# Nanobody replacements against 4a-hydroxytetrahydrobiopterin dehydratase

The target is 4a-hydroxytetrahydrobiopterin dehydratase from Alphaproteobacteria.

Target sequence: MLQQLAGWSFVEGEKIIERRYRFPDFAAALAFVNQVGALAESEGHHPDFSFGWGYVTLSLHTHSIGGLHENDFILAARIDALNASR

Starting nanobody, numbered sequentially along the chain: QVQLVESGGGSVQAGGSLRLSCAASGRTDSIALMAWFRQAPGKERENVAVINLSGGLTYYAESVKGRFTISRDNAKNTVYLQMNSLKPEDTAVYYCAALDVSLPPPSGKSGYDYWGQGTQVTVSS

Here is the predicted structure of the unmutated complex.
């Protein structure tokens, strides 16, 4: 079960928005990473992932400008909707 | 089945302020983002500000950062754009947009599913 403790927040001086997730084990974290990865690929916009046993961290920014763009917020909203559809 | 209605546009002298409102009605429970765009004559429509409705996180275009504030009324499905220190280059039609996460992503680059009719803002020098 995906547990949402907090929403997206600014990091890196407001150059990145980031969201952290907790999971019961590594298999659940990996499954979420794959689900987000498939969505990102279909959107043509990709997060940076950091994940391991029981956690995933998603970081969004736009590499070509070294900061945030509205597309980062669109992808973040789509990622949040994955929880609603499960 | 979401309707967006902008209001609050008008004419103002440079340095002045205006507050735009966007009222969302209909089936709004899956609206995750609301945004303001603007289009000046002869220019492409550009994003001005975005608000995430679940957490309140905001994004601003560099040209308006520090001068404009996007906010929402938690008691209503209304989003505001407070525009301070207005400049003649802010003259444009301002549009409200909303992202409905229950719909498949649009094939275009905009990403927003619903748009208002626009409200004119004119800033005279």
């Amino acid at each position: 079960m995906l547990q949402q403790l907090a929403g997206w927040s600014f990091v890196e001086g407001e150059k990145i928005i980031e969201r952290r997730y907790r999971f019961p084990d590594f298999a659940a974290a990996l499954a979420f990473v794959n689900q987000v990865g498939a969505l990102a690929e279909s959107e043509g916009h990709h997060p940076d992932f950091s994940f391991g046993w029981g956690y995933v961290t998603l970081s969004l920014h736009t590499h070509s400008i070294g900061g945030l763009h509205e597309n980062d917020f669109i992808l973040a909203a789509r990622i949040d909707a994955l929880n609603a559809s499960r | 089945q979401v309707q967006l209605v902008e209001s609050g546009g008008g004419s103002v002298q440079a340095g002045g302020s205006l507050r735009l409102s966007c009222a969302a009605s209909g089936r709004t429970d899956s609206i995750a983002l609301m945004a303001w765009f603007r289009q000046a004559p002869g220019k492409e429509r550009e994003n001005v500000a975005v608000i995430n409705l679940s957490g309140g996180l905001t994004y601003y275009a560099e040209s308006v950062k520090g001068r404009f504030t996007i906010s929402r009324d938690n008691a209503k499905n209304t989003v505001y754009l407070q525009m301070n220190s207005l400049k003649p280059e802010d003259t444009a039609v301002y549009y409200c947009a909303a992202l409905d996460v229950s719909l498949p992503p649009p094939s275009g680059k905009s990403g927003y599913d619903y748009w208002g009719q626009g409200t004119q803002v004119t800033v005279s020098s």

All structures and binding effects described here are computed predictions, not experimental findings.

## N52L and Y112F

With N52L and Y112F, the binder is expected to bind more tightly. In CDR2, Asn52 has no stable partner, whereas Leu52 lies against target Trp8 and Ala77. In CDR3, Phe112 keeps the tyrosine's contact with target Ile74. Binder Val50 also gains target Phe73, while binder Leu33 loses Ala77. Added nonpolar burial plausibly helps, although neither replacement is tested alone. This candidate becomes the incumbent.

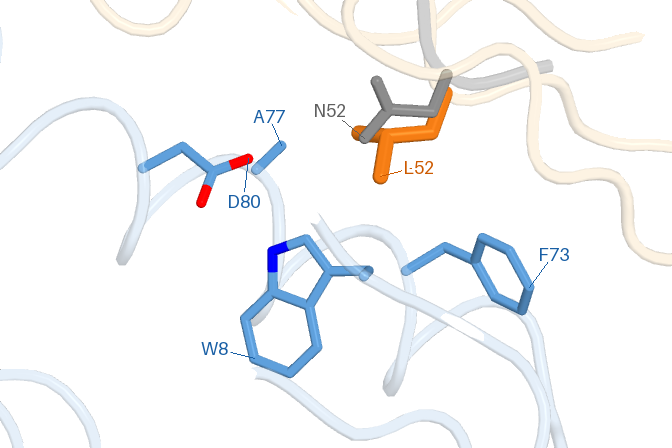
N52L beside target Trp8, Phe73, Ala77 and Asp80, with the old side chain gray, the new one orange and target residues blue. Only one of the repeated predictions is pictured each time, with dashes for its possible hydrogen bonds; the text follows the consensus of the predictions, so the two can differ.

## L33I and P105V

L33I with P105V versus the incumbent: the predicted binding advantage goes to the incumbent. Ile33 in CDR1 retains the target's helical Phe73 and Ile74 and adds Ala77, and Val105 in CDR3 meets target Glu43 and Arg78 as proline does. Binder Tyr59 trades contact with target Glu70 for a hydrogen bond to the Leu68 backbone. These contacts do not explain the decline; altered loop geometry is one possibility.

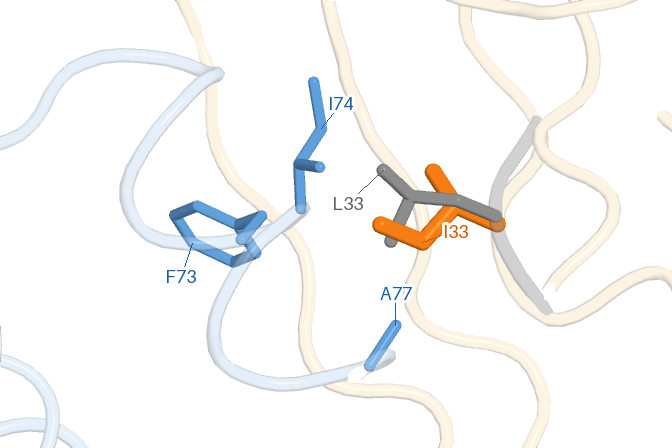
L33I with target Phe73, Ile74 and Ala77.

## T58F and L99M

The binder is altered by T58F and L99M, and its modelled grip loosens. Position 58 in CDR2 only grazes target Phe10 and Phe73 with either side chain. Met99 in CDR3 adds target Ala77 to the leucine's Ile74 and Arg78. Binder Leu33 also reaches Ala77, but binder Pro105 loses target Glu43. The longer side chain may displace CDR3, while the new ring appears to bury little.

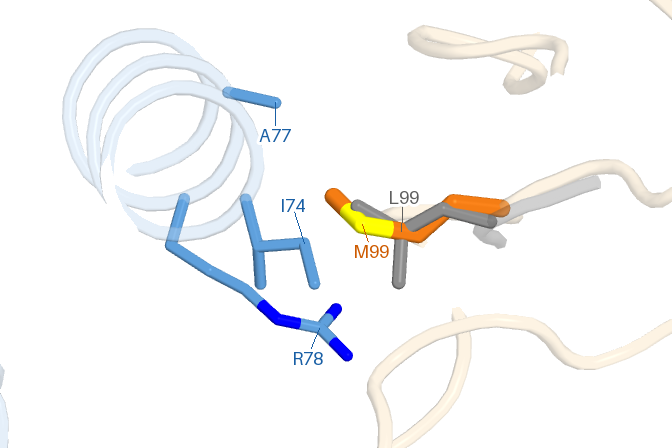
L99M with target Ile74, Ala77 and Arg78.

## V50I and L57Q

The change is V50I with L57Q, and the predicted effect is a looser hold. In CDR2, Ile50 keeps the valine's contacts with target Glu70 and Phe73. Leu57 occupies a largely nonpolar patch of target Trp8, Ser9, Phe10, Ile17 and Phe73. Gln57 hydrogen-bonds to the Trp8 backbone but gives up Ser9, Ile17 and Phe73, suggesting that an amide suits this surface poorly.

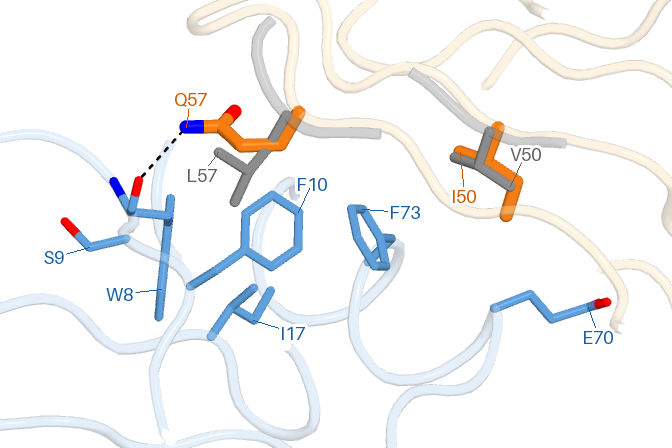
L57Q and V50I with target Trp8, Phe10, Ile17, Glu70 and Phe73.

## L57M and L99V

With L57M and L99V, tighter binding is expected. Met57, flexible and nonpolar, covers the same patch as leucine, while the smaller Val99 keeps target Ile74 and releases Arg78. Binder Phe37 and Phe112 gain contact with target Glu70. Binder Tyr59 leaves target His69 and Glu70 and hydrogen-bonds to the Leu68 backbone. Since neither new side chain adds a partner, the benefit may come from better overall seating. Both replacements are carried forward.

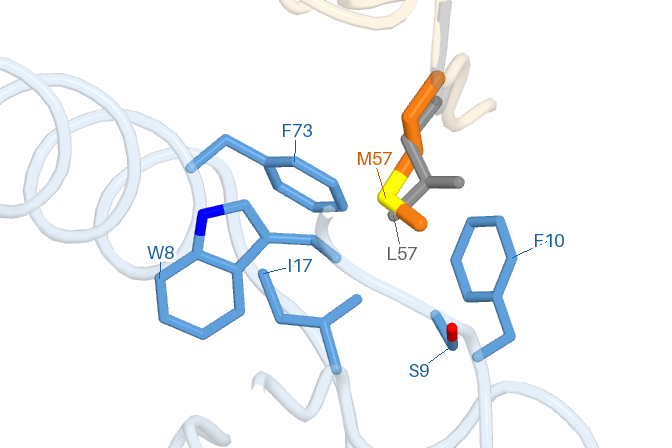
L57M with target Trp8, Ser9, Phe10, Ile17 and Phe73.

## D100E and G111L

D100E with G111L versus the incumbent: the incumbent has the advantage in computed binding. In CDR3, Glu100 stays as marginal to target Arg78 as aspartate is, while Leu111 turns the glycine's faint contact with target Ile74 into a full one. Binder Leu33 and Val50 gain target Ala77 and Glu70, respectively. The added contacts leave the result unexplained, though the loop may depend on the backbone freedom of glycine.

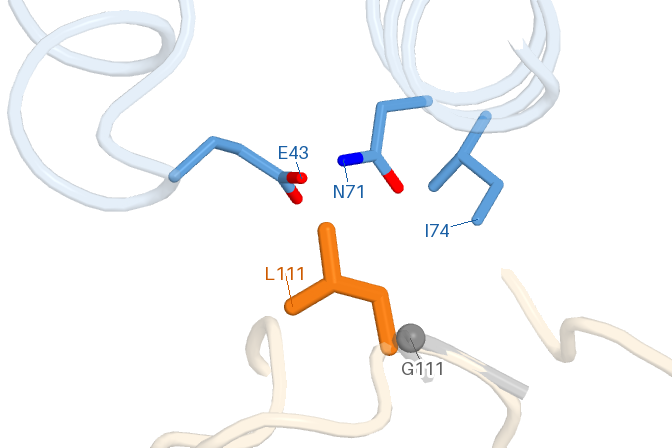
G111L with target Glu43, Asn71 and Ile74.

## F112H

The binder is altered by F112H alone, which loosens its predicted grip. Phe112 rests against target Glu70 and Ile74, but the smaller, more polar histidine scarcely reaches either. New contacts from binder Leu33 to target Ala77 and from binder Leu52 to target Phe73 do not compensate. This end of the target helix therefore seems to favor a larger nonpolar ring.

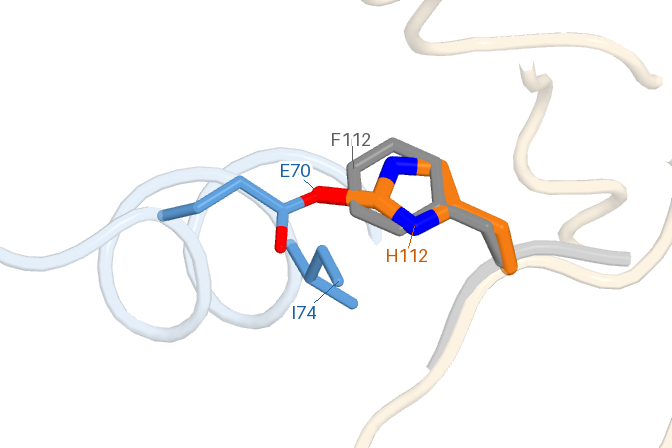
F112H with target Glu70 and Ile74.

## L33V and D113N

The change is L33V with D113N, and the modelled hold is about the same. The shorter Val33 draws back from target Phe73 and Ile74, and neutral Asn113 in CDR3 loses the aspartate's salt bridge to target Arg78. Binder Val50 gains target Glu70. The tie suggests that the salt bridge is dispensable, although the replacements could offset each other. The incumbent is retained.

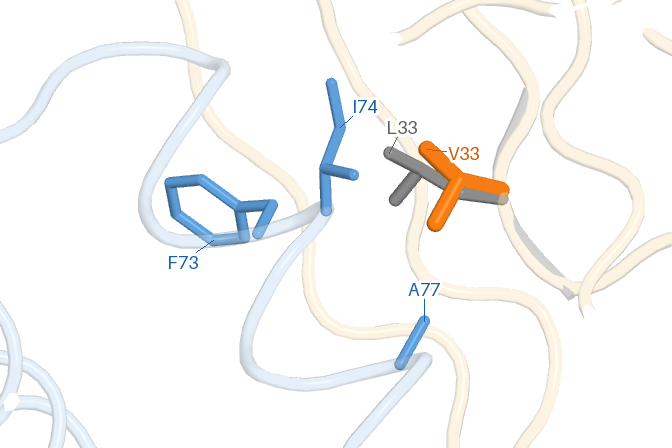
L33V with target Phe73, Ile74 and Ala77.

## M57A and P104R

With M57A and P104R, the binder is expected to bind far less tightly. Ala57 loses the whole patch around target Trp8, Phe10 and Phe73. In CDR3, Pro104 only brushes target Arg78, and Arg104 only brushes target Leu39. Binder Leu52 gains target Phe73, and binder Gly108 forms a backbone hydrogen bond with target Ser42. The vacated patch is a likely cause, though losing the rigidity of proline may contribute.

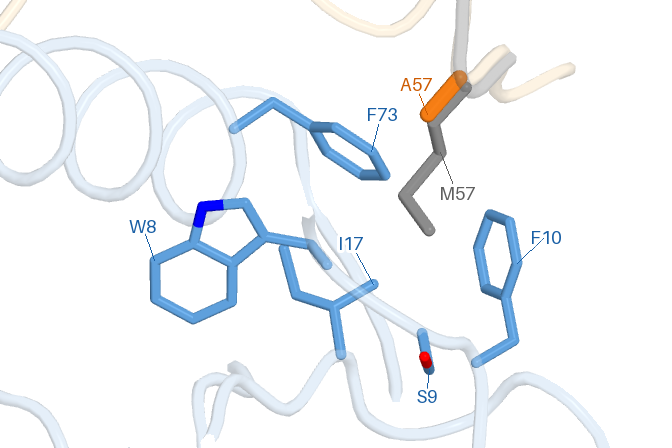
M57A with target Trp8, Ser9, Phe10, Ile17 and Phe73.

## S110E and G111Y

S110E with G111Y versus the incumbent: predicted binding favors the incumbent. CDR3 position 110 has no lasting target contact as serine or glutamate. Tyr111 lies against target Asn71 and Ile74, where glycine offers almost nothing. Both candidates with a bulky residue at 111 thus add contact yet fare worse, consistent with a structural role for glycine, although each carries a second replacement.

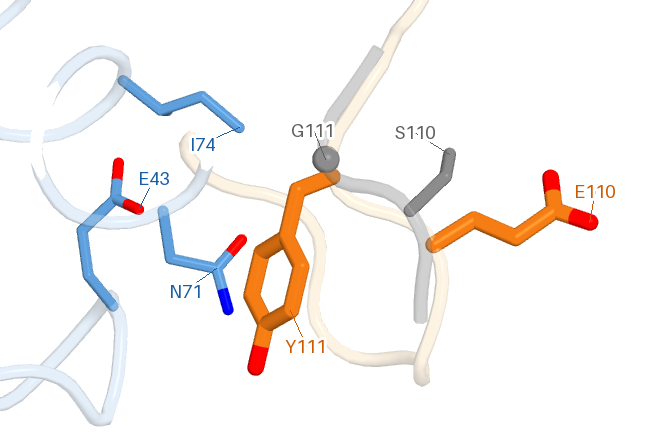
G111Y and S110E with target Glu43, Asn71 and Ile74.

## Y59W and D113H

The binder is altered by Y59W and D113H, and its computed grip tightens. In CDR2, Trp59 loses the tyrosine's hydrogen bond to the target Leu68 backbone, but keeps contact with Leu68 and Phe73 and extends to Phe10 and His69. His113 gives up the salt bridge to target Arg78. The broader indole plausibly buries enough surface to outweigh these polar losses, though its contribution is not isolated. Both replacements enter the incumbent.

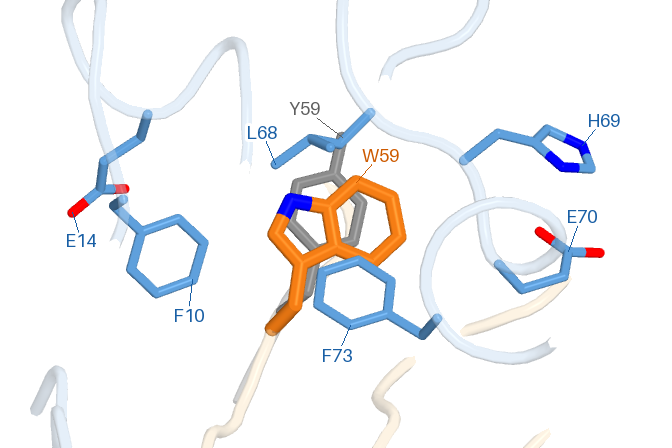
Y59W with target Phe10, Leu68, His69 and Phe73.

## A32G

The change is A32G, and the predicted hold is tighter. This CDR1 position only skims target Ala77 as alanine or glycine, so its own contacts do not explain the gain. Binder Ser54 in CDR2, however, now meets target Asp80. Removing the methyl group may let the neighboring loops settle closer to the helix. Gly32 is carried forward.

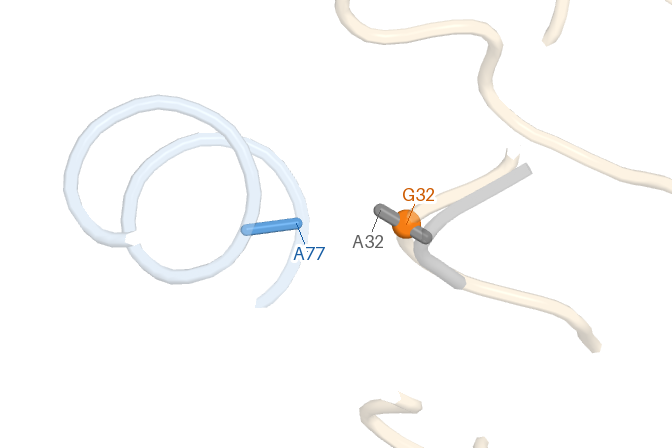
A32G with target Ala77.

## G32Y and M57S

With G32Y and M57S, much weaker binding is expected. Tyr32 reaches well beyond glycine to cover target Ala77, Asp80 and Ala81. Ser57 hydrogen-bonds to the target Trp8 backbone but abandons all the methionine's packing. As with glutamine and alanine at 57, a decline accompanies poorer coverage of the nonpolar patch. Bulk at 32 may also undo the benefit of glycine.

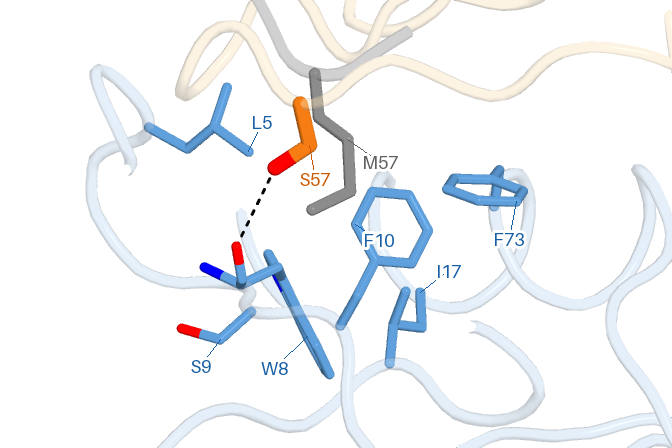
M57S with target Trp8, Phe10, Ile17 and Phe73.

## L33K and H113Y

L33K with H113Y versus the incumbent: the incumbent has a large predicted binding advantage. Beforehand, Leu33 sits against target Phe73 and Ile74, and His113 is peripheral to target Arg78. The candidate cannot be placed reliably on the target, so its contacts are unknown. Burying a charged lysine against nonpolar residues would probably be costly, but an effect of Tyr113 cannot be excluded.

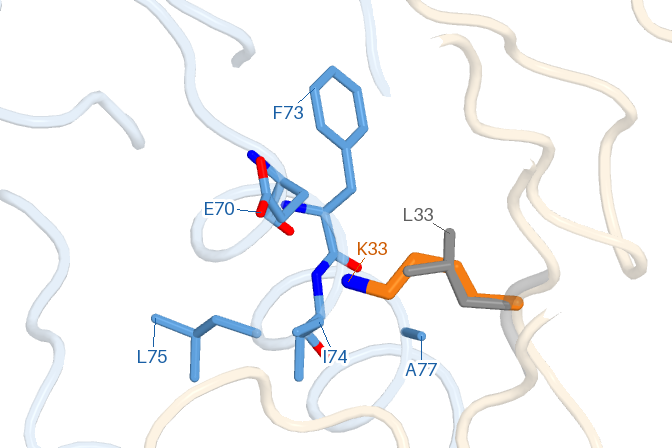
L33K laid onto the incumbent's pose, with target Glu70, Phe73, Ile74, Leu75 and Ala77.

## S30V and F112Y

The binder is altered by S30V and F112Y, and its modelled grip weakens. CDR1 position 30 makes no persistent contact in either form. Tyr112 keeps target Glu70 and Ile74 and adds a hydrogen bond to Glu70. Binder Asp100 gains a backbone hydrogen bond to target Arg78, while binder Trp59 loses target Phe10. The hydroxyl may not repay the cost of shedding water, which agrees with the earlier Y112F candidate, though neither comparison isolates it.

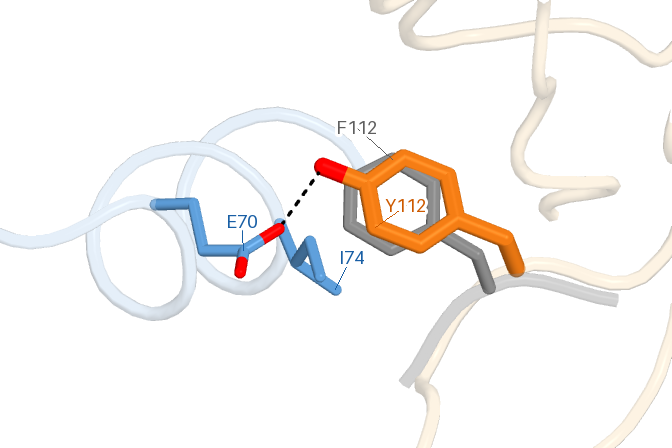
F112Y with target Glu70 and Ile74.

## G32A and P105N

The change is G32A with P105N, and the expected effect is a looser hold. Ala32, like glycine, stays at the margin of target Ala77. Asn105 exchanges the proline's packing against target Glu43 for a hydrogen bond. Reversing the favorable A32G probably accounts for at least part of the decline, so the effect of asparagine remains uncertain.

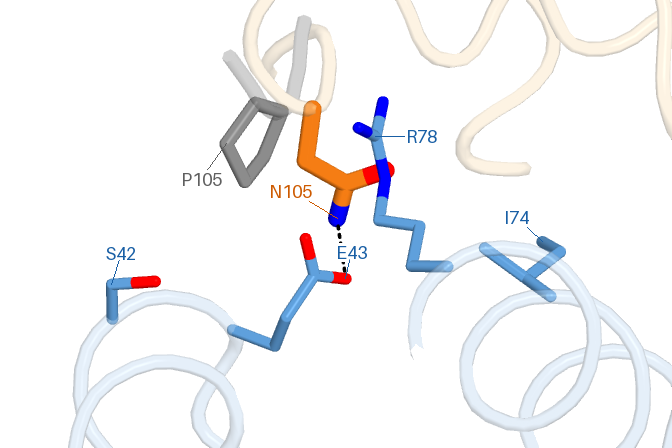
P105N with target Ser42, Glu43, Ile74 and Arg78.

## S30T and L103M

With S30T and L103M, the binder is expected to bind about as tightly as before. Thr30, like serine, finds no steady partner. In CDR3, Met103 preserves the leucine's hydrogen bond to target Arg78. That bond uses the binder's backbone, which may explain why either side chain serves. Neither replacement is kept.

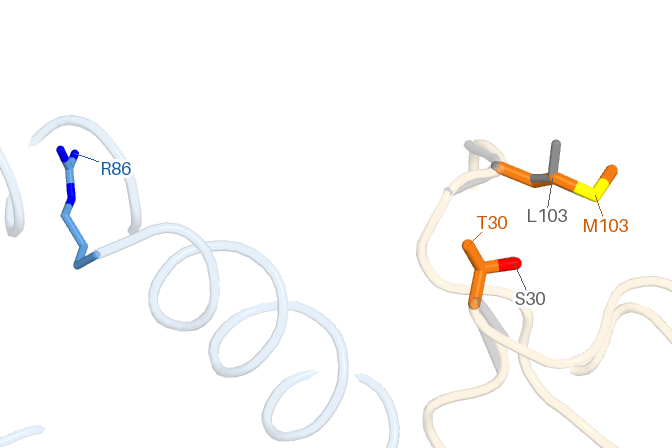
L103M and S30T with target Arg86.

## Final design

The best design carries A32G, N52L, L57M, Y59W, L99V, Y112F and D113H. It is predicted to bind far better than the starting nanobody, and its interface is modelled with confidence.

Final sequence: QVQLVESGGGSVQAGGSLRLSCAASGRTDSIGLMAWFRQAPGKERENVAVILLSGGMTWYAESVKGRFTISRDNAKNTVYLQMNSLKPEDTAVYYCAAVDVSLPPPSGKSGFHYWGQGTQVTVSS

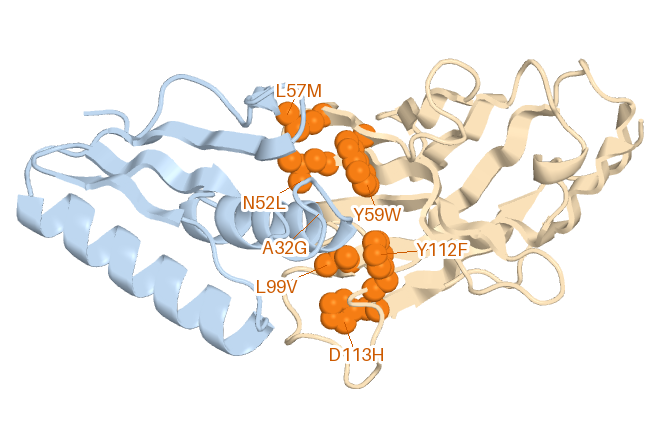
The final complex, with the target pale blue, the binder pale orange and side chains that differ from the start as orange spheres.

## What the target favors

The predictions favor nonpolar coverage of two adjoining target surfaces: the patch around Trp8, Phe10 and Ile17, and the helix face bearing Phe73, Ile74 and Ala77. In the binder's CDR2, this means a long hydrophobic residue such as methionine at 57, a broad aromatic at 59 and leucine at 52. Along the helix, the favored binder presents aliphatic Leu33, Val50, Val99 and Val101, with a phenyl ring at 112. Only the preferences for glycine over alanine at 32 and phenylalanine over histidine at 112 rest on single replacements.

Polar contacts border this core: binder Ser54 bonds to target Asp80, binder Lys65 pairs with target Glu14, and the backbone of binder Leu103 bonds to target Arg78. A salt bridge from binder position 113 appears unnecessary.

The predictions argue against small or polar residues at binder position 57, charge at 33 and bulk at 32 or 111, and more tentatively against replacing the CDR3 prolines at 104 and 105. Extra contacts or hydrogen bonds do not by themselves improve predicted binding, particularly when nonpolar packing is lost in exchange.